The target was a bacterial HNH endonuclease, possibly one domain of it, with this sequence: MNNTNFCPLCKRPLPEKPSKHHLIPRTFKGKDVVLLHRVCHRQIHATFTERELLNYYNTIEHILESENIQKFLKWIKDKPPDFHVRTRNTSVKKNKG

The binder was a nanobody (VHH) of 124 residues, which started as: QVQLVESGGGLVQPGGSLRLSCAASGFSLEFFTMGWFRQDPGKEREFVAALFGLTGETAYADSVKGRFTISRDNAKNTLYLQMNNPKPEDTAVYYCARSYLFRSFSSPENYNYWGQGTQVTVSS

Co-folded model of the target and the binder:
């Protein structure tokens, strides 16, 4: 059972209007959702392709195993619960080269 | 593959001390809720202590507060239970376990990986 007061990824308190993440992408007709901070939801999609979400990273438990997610969590743990990250200037999803 | 291996059990005198270890492999324990449970034959597993992933917060069963301390060494990927002033009623097999959940720490059903256990016997 989800603890609706805390983000299951970063463990910080959730805001009043949390972001909904489909554990299996809606592209593949996923219906199970978890509530996250917007920044945590964006990080999941910046880290994994939809195919990867479908095939393995379809639970919070598996998402937490990712080194990239773990680096993000170490960074975000000290941020306020309503922290916002500008994502349009980042190339998180792109390889250099 | 996820593995948890407990060690450090044995015979201890009341009022003494014993330190249990749980070596984790296949994951970084820092990011998961880790728990210690114990079980007597014929009984259900009983919550002892939890260490919450990422935050490092701890929780203890009332029966062990002030006597037992849960801790971790992230560099060694190892969880510990320091058992000070043990009592005969602390005699049990002790298990470490992993969960991804937060705040639902005392129910064994919320832990999905378990070690094989280490016996602790507190003699009188």
């Amino acid at each position: 059972m989800n603890n609706t007061n805390f983000c299951p990824l970063c463990k910080r308190p959730l805001p009043e209007k949390p972001s909904k993440h489909h554990l299996i992408p809606r592209t593949f007709k996923g219906k199970d959702v978890v509530l996250l901070h917007r920044v945590c939801h964006r990080q999941i999609h910046a880290t994994f392709t939809e195919r990867e979400l479908l095939n393995y990273y379809n639970t919070i438990e598996h998402i937490l195993e990712s080194e990239n997610i773990q680096k993000f969590l170490k960074w975000i743990k000290d941020k306020p619960p309503d922290f916002h990250v500008r994502t349009r200037n980042t190339s998180v999803k792109k390889n250099k080269g | 593959q996820v593995q948890l291996v407990e060690s450090g059990g044995g015979l201890v005198q009341p009022g003494g001390s014993l330190r249990l270890s749980c070596a984790a492999s296949g994951f970084s324990l820092e990011f998961f809720t880790m728990g210690w449970f114990r079980q007597d034959p014929g009984k259900e597993r009983e919550f002892v202590a939890a260490l919450f992933g990422l935050t490092g917060e701890t929780a203890y069963a009332d029966s062990v507060k002030g006597r037992f301390t849960i801790s971790r060494d992230n560099a060694k990927n190892t969880l510990y239970l320091q058992m000070n002033n043990p009592k005969p009623e602390d005699t049990a097999v002790y298990y470490c376990a992993r969960s991804y959940l937060f705040r639902s720490f005392s129910s064994p059903e919320n832990y999905n990986y378990w070690g094989q256990g280490t016996q602790v016997t507190v003699s009188s």

Residues are numbered sequentially along each chain, without an antibody numbering scheme. The site on the target had two parts: an N-terminal loop, which included F6, C10 and K11, and a helical surface running from the acidic E61 and E65 to the basic K74 and K77.

In the starting binder, CDR1 lay against the helices, where E30 formed a salt bridge with target K74, F31 rested on Q70, L73 and K74, and F32 met L64. From CDR2, L54 spanned target C10, L73 and K77, while T55 touched K11. CDR3 reached both parts. Its R98 paired with target E61 and E65, Y100 and N112 also contacted E61, F102 lay against F6 and K11, and R103 against F6.

All structures and outcomes here came from computation, and none was measured. Each round mutated the reference, meaning the best design so far, and was compared with it.

## Round 1: S104D

The CDR3 mutation S104D was disfavored by the calculation and was dropped. S104 had no consistent contact with the target, yet with aspartate there the binder could not be placed reliably. No lost contact explained the result, although the added negative charge may have been unwelcome.

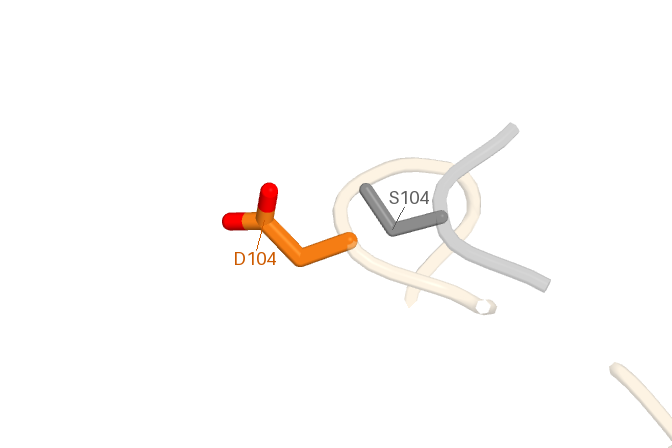
S104D, with no target residue near enough to draw; close-ups show the old side chain in gray, the new one in orange and target residues in blue. Throughout, dashed lines are the polar contacts of just the one model drawn; the text goes by what most predictions agree on, which may be fewer bonds.

## Round 2: S99E

With S99E, also in CDR3, predicted binding was stronger. The serine had lacked a steady partner, whereas the longer, negatively charged glutamate formed a salt bridge with target K11, a likely source of the gain. Elsewhere, binder F32 gained contact with target E61, F102 met N3, and R103 made a backbone-to-backbone hydrogen bond with N3, while L54 lost touch with C10. This variant became the reference.

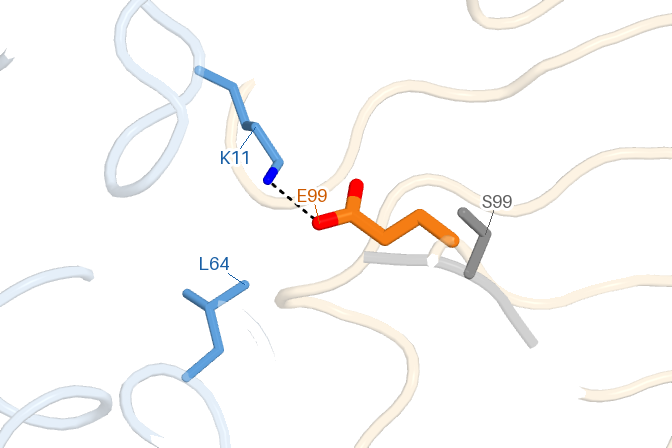
S99E, shown with target K11 and L64.

## Round 3: F105D

F105D in CDR3 greatly underperformed in silico and was discarded. The phenylalanine had rested against target M1 and N3, and the aspartate variant had no dependable binding position. A short, charged side chain was probably a poor substitute for nonpolar surface beside a methionine.

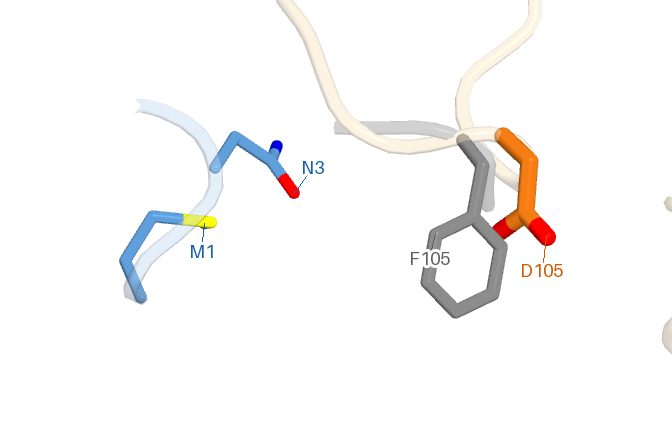
F105D, shown with target M1 and N3.

## Round 4: G53R/R98A

G53R/R98A, in CDR2 and CDR3, was far inferior by the score, and neither mutation was kept. Binder G53 had only grazed target K11, but R98 had formed salt bridges with E61 and E65. The variant could not be positioned with confidence. Alanine could not preserve those charge pairs, and an arginine at 53 may have crowded or repelled K11, but the two effects could not be separated.

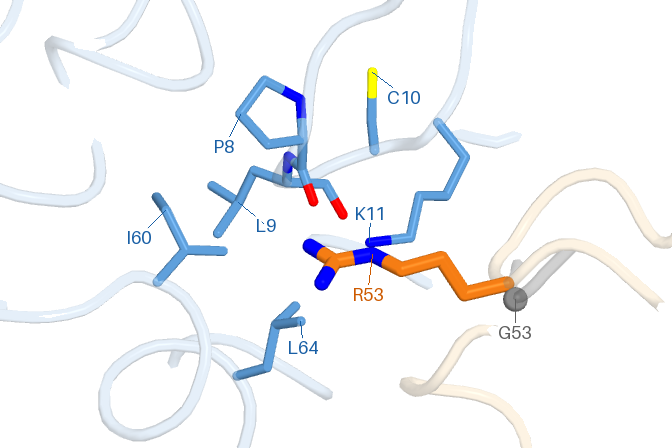
G53R laid onto the earlier design's pose, with target residues including P8, L9, C10 and K11.

## Round 5: L54K/S106A

L54K/S106A, again in CDR2 and CDR3, was predicted to destabilize the complex severely and was set aside. Binder L54 had nestled against target L73 and K77, while S106 had scarcely reached M1. No trustworthy arrangement emerged for the variant. Trading a hydrophobic leucine for a positive charge beside K77 was a plausible cause, though S106A may have contributed.

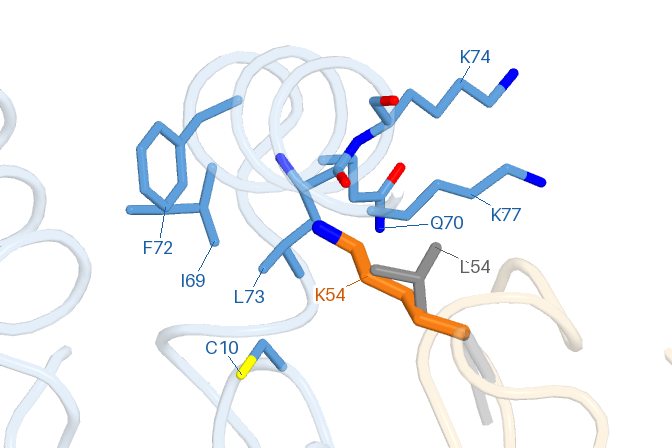
L54K laid onto the earlier design's pose, with target residues including C10, L73, K74 and K77.

## Round 6: F105L

The CDR3 mutation F105L outperformed the reference in silico. Leucine kept the packing against target M1 and N3 and added a hydrogen bond between its backbone and that of M1. Binder L54 also regained target C10. Together with F105D, this suggested that position 105 needed hydrophobic character but no aromatic ring, and the smaller side chain may have let the backbones approach. F105L joined S99E in the reference.

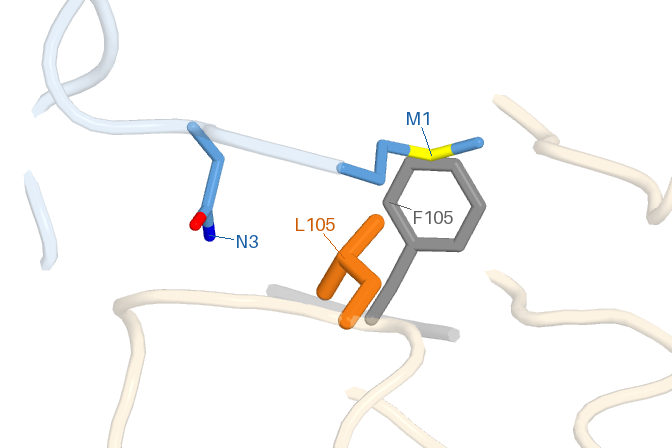
F105L, shown with target M1 and N3.

## Round 7: E57S

E57S in CDR2 left predicted binding essentially unchanged and was not adopted. The glutamate had merely brushed target F6, and the serine found no regular partner, as suited a position at the edge of the interface.

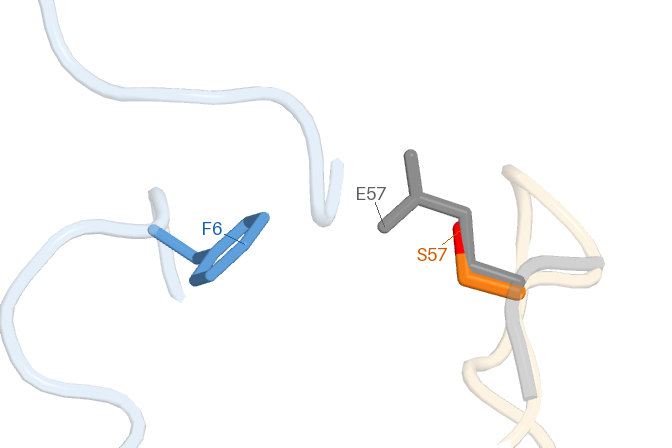
E57S, shown with target F6.

## Round 8: F102S

Predicted binding was much weaker with F102S in CDR3, so F102 stayed. Its ring had lain against target N3, F6, C7, P8 and K11, whereas serine only skimmed N3, P8 and K11. Binder F52 also shifted from target F6 to N3, T55 lost R12, and L105 lost N3. The large ring appeared to anchor the target's N-terminal loop, filling space that a small polar residue could not.

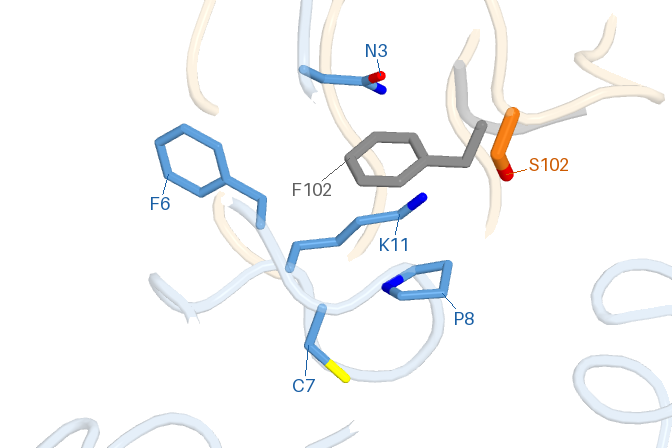
F102S, shown with target N3, F6, C7, P8 and K11.

## Round 9: G53L

The calculation strongly disfavored G53L in CDR2, and the glycine was retained. Leucine packed against target K11, which glycine had hardly reached, but its neighbors paid for this: binder L54 lost target C10, and T55 lost K11 and R12. Bulk at 53 probably displaced this part of CDR2, a reading also consistent with the variant containing G53R.

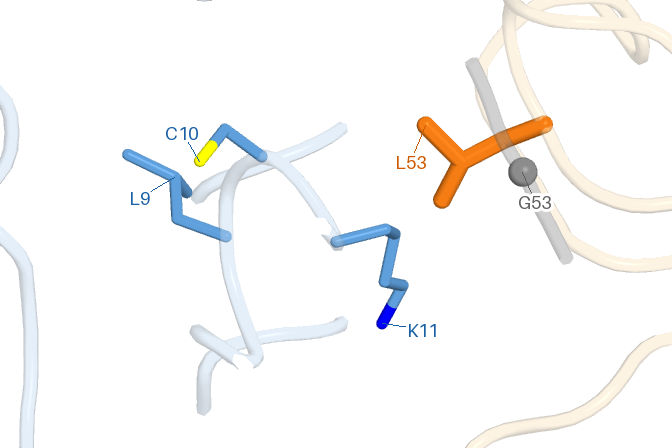
G53L, shown with target L9, C10 and K11.

## Round 10: S104D/L105P

The CDR3 pair S104D/L105P was inferior by the score and was not carried forward. In this reference, binder S104 hydrogen bonded to the backbone of target M1 and, through its own backbone, to N3. D104 made only glancing contact with M1. P105 still packed against M1 but lacked leucine's backbone bond to it and the contact with N3. Proline has no amide hydrogen and restricts the backbone, which may have mattered, but S104D had already been disfavored alone in the starting design.

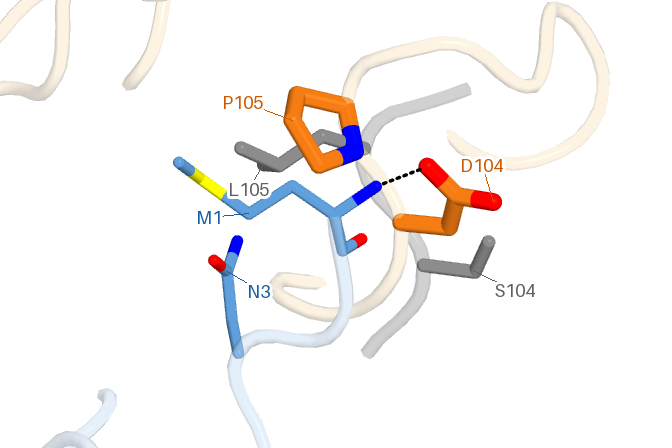
S104D/L105P, shown with target M1 and N3.

## Round 11: R103G

R103G in CDR3 was predicted to destabilize the complex greatly and was rejected. R103 had hydrogen bonded to target N3 through its backbone, and the glycine variant yielded no reliable placement. Glycine can in principle make the same bonds, so the contacts alone did not explain the loss. Its flexibility may have loosened the loop shape that presented them.

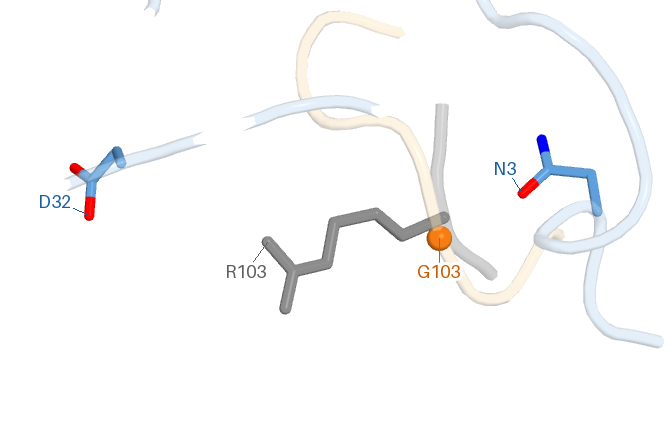
R103G, shown with target N3 and D32.

## Round 12: F32R/R103Q

F32R/R103Q, in CDR1 and CDR3, underperformed in silico, leaving the reference as it was. Binder F32 had covered target E61, L64 and E65, while R32 kept L64 and hydrogen bonded to the backbone of E61. Q103 preserved the backbone-to-backbone bond with target N3 but lost the other hydrogen bond to it.

Although binder Y100 gained contact with E61, the salt bridges from R98 to target E65 and from E99 to K11 disappeared. A new positive charge at 32 may have disturbed these pairs, but neither mutation was tried alone.

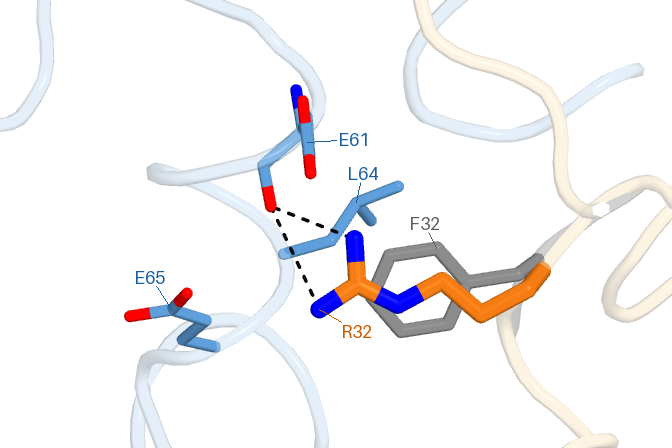
F32R, shown with target E61, L64 and E65.

## Round 13: E99L

With E99L in CDR3, predicted binding was weaker, and E99 was kept. Leucine gave up the salt bridge with target K11 and made only faint contact with E61. Binder F52 gained target M1 and Y100 gained T59, while T55 lost R12. Since both serine and leucine fell short of glutamate, the charge seemed to matter more than size.

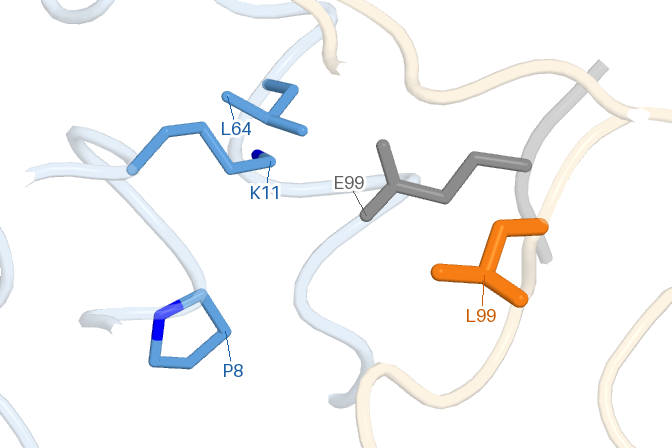
E99L, shown with target P8, K11 and L64.

## Round 14: F52I/N112R

F52I/N112R, in CDR2 and CDR3, was superior by the score. At binder position 52, isoleucine kept the contact with target K11 and exchanged F6 for M1. At 112, asparagine's hydrogen bond to target E61 gave way to packing and a salt bridge from arginine. Binder T55 lost target R12, and F102 lost C7. The new charge pair was an attractive explanation, but the repacking at 52 could equally have helped. Both mutations entered the reference.

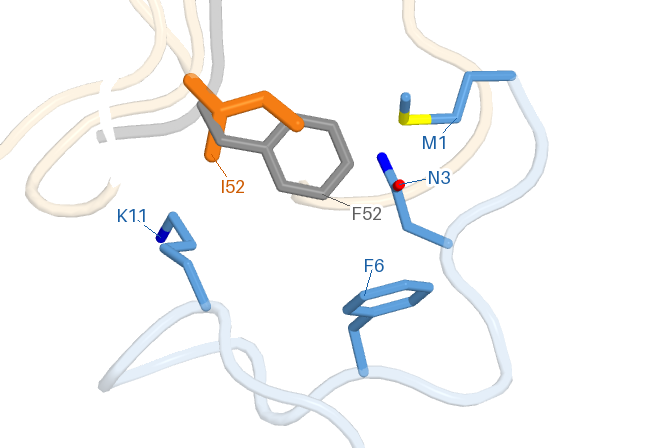
F52I, shown with target M1, N3, F6 and K11.

## Round 15: S104A

The calculation was indifferent to S104A in CDR3, so the serine remained. By now S104 only brushed target M1, and alanine did the same. The hydroxyl appeared dispensable here, which suggested that the earlier trouble with aspartate came from its charge or size.

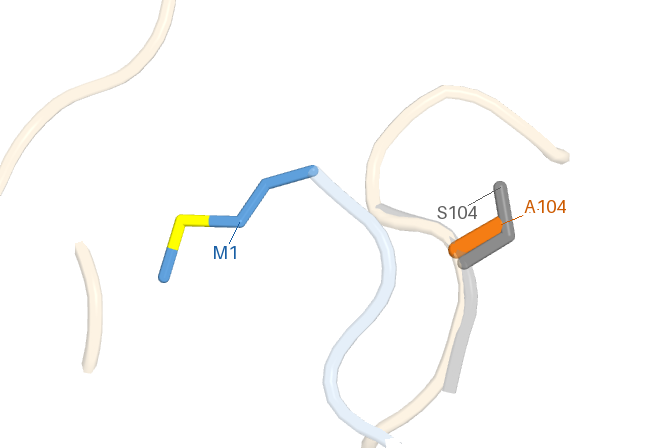
S104A, shown with target M1.

## Round 16: T55E

T55E in CDR2 performed about as well as the reference in silico and was not kept. Threonine had lain against target K11, whereas glutamate lay against R12 without forming a salt bridge. Binder L54 gained target K74 and lost C10. These exchanges seemed to cancel, so an acid near basic residues brought no automatic benefit.

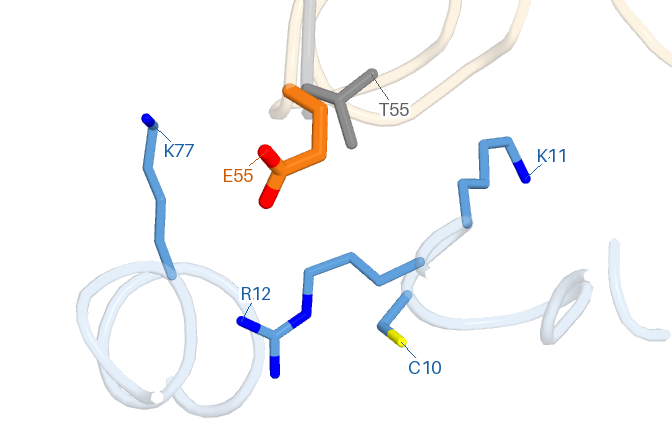
T55E, shown with target C10, K11, R12 and K77.

## The resulting design

The best design overall carried F52I/S99E/F105L/N112R: QVQLVESGGGLVQPGGSLRLSCAASGFSLEFFTMGWFRQDPGKEREFVAALIGLTGETAYADSVKGRFTISRDNAKNTLYLQMNNPKPEDTAVYYCAREYLFRSLSSPENYRYWGQGTQVTVSS

It was far superior to the start by the score, and its interface was predicted with confidence.

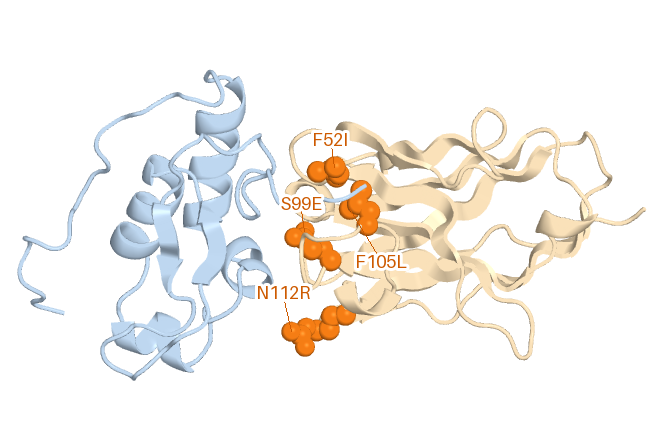
The whole final complex, with the target in pale blue, the binder in pale orange and the side chains that differ from the start as orange spheres.

## What the predictions favored

Against the target's N-terminal loop, the predictions favored a large hydrophobic ring at binder position 102, leucine at 105 beside target M1, and glutamate at 99 to pair with K11. Backbone hydrogen bonds from binder R103 to target N3 and from L105 to M1 completed this side.

On the helices, the favored design set binder R98 against target E61 and E65, and R112 against E61, although R112 was only tried together with I52. It also retained hydrophobic packing from binder F31, F32 and L54 and the salt bridge from E30 to target K74. E30 and F31 were never varied.

The predictions disfavored bulk at binder position 53, loss of the acid at 99, serine at 102, glycine at 103, and aspartate at 104 or 105. Positive charges at 32 or 54, alanine at 98 and proline at 105 also looked worth avoiding, though each appeared only in a double mutant. Positions 55, 57 and 104 tolerated glutamate, serine and alanine, respectively. Overall, the favored designs added charge only where it formed a salt bridge, and preserved the hydrophobic packing and backbone pairing around it.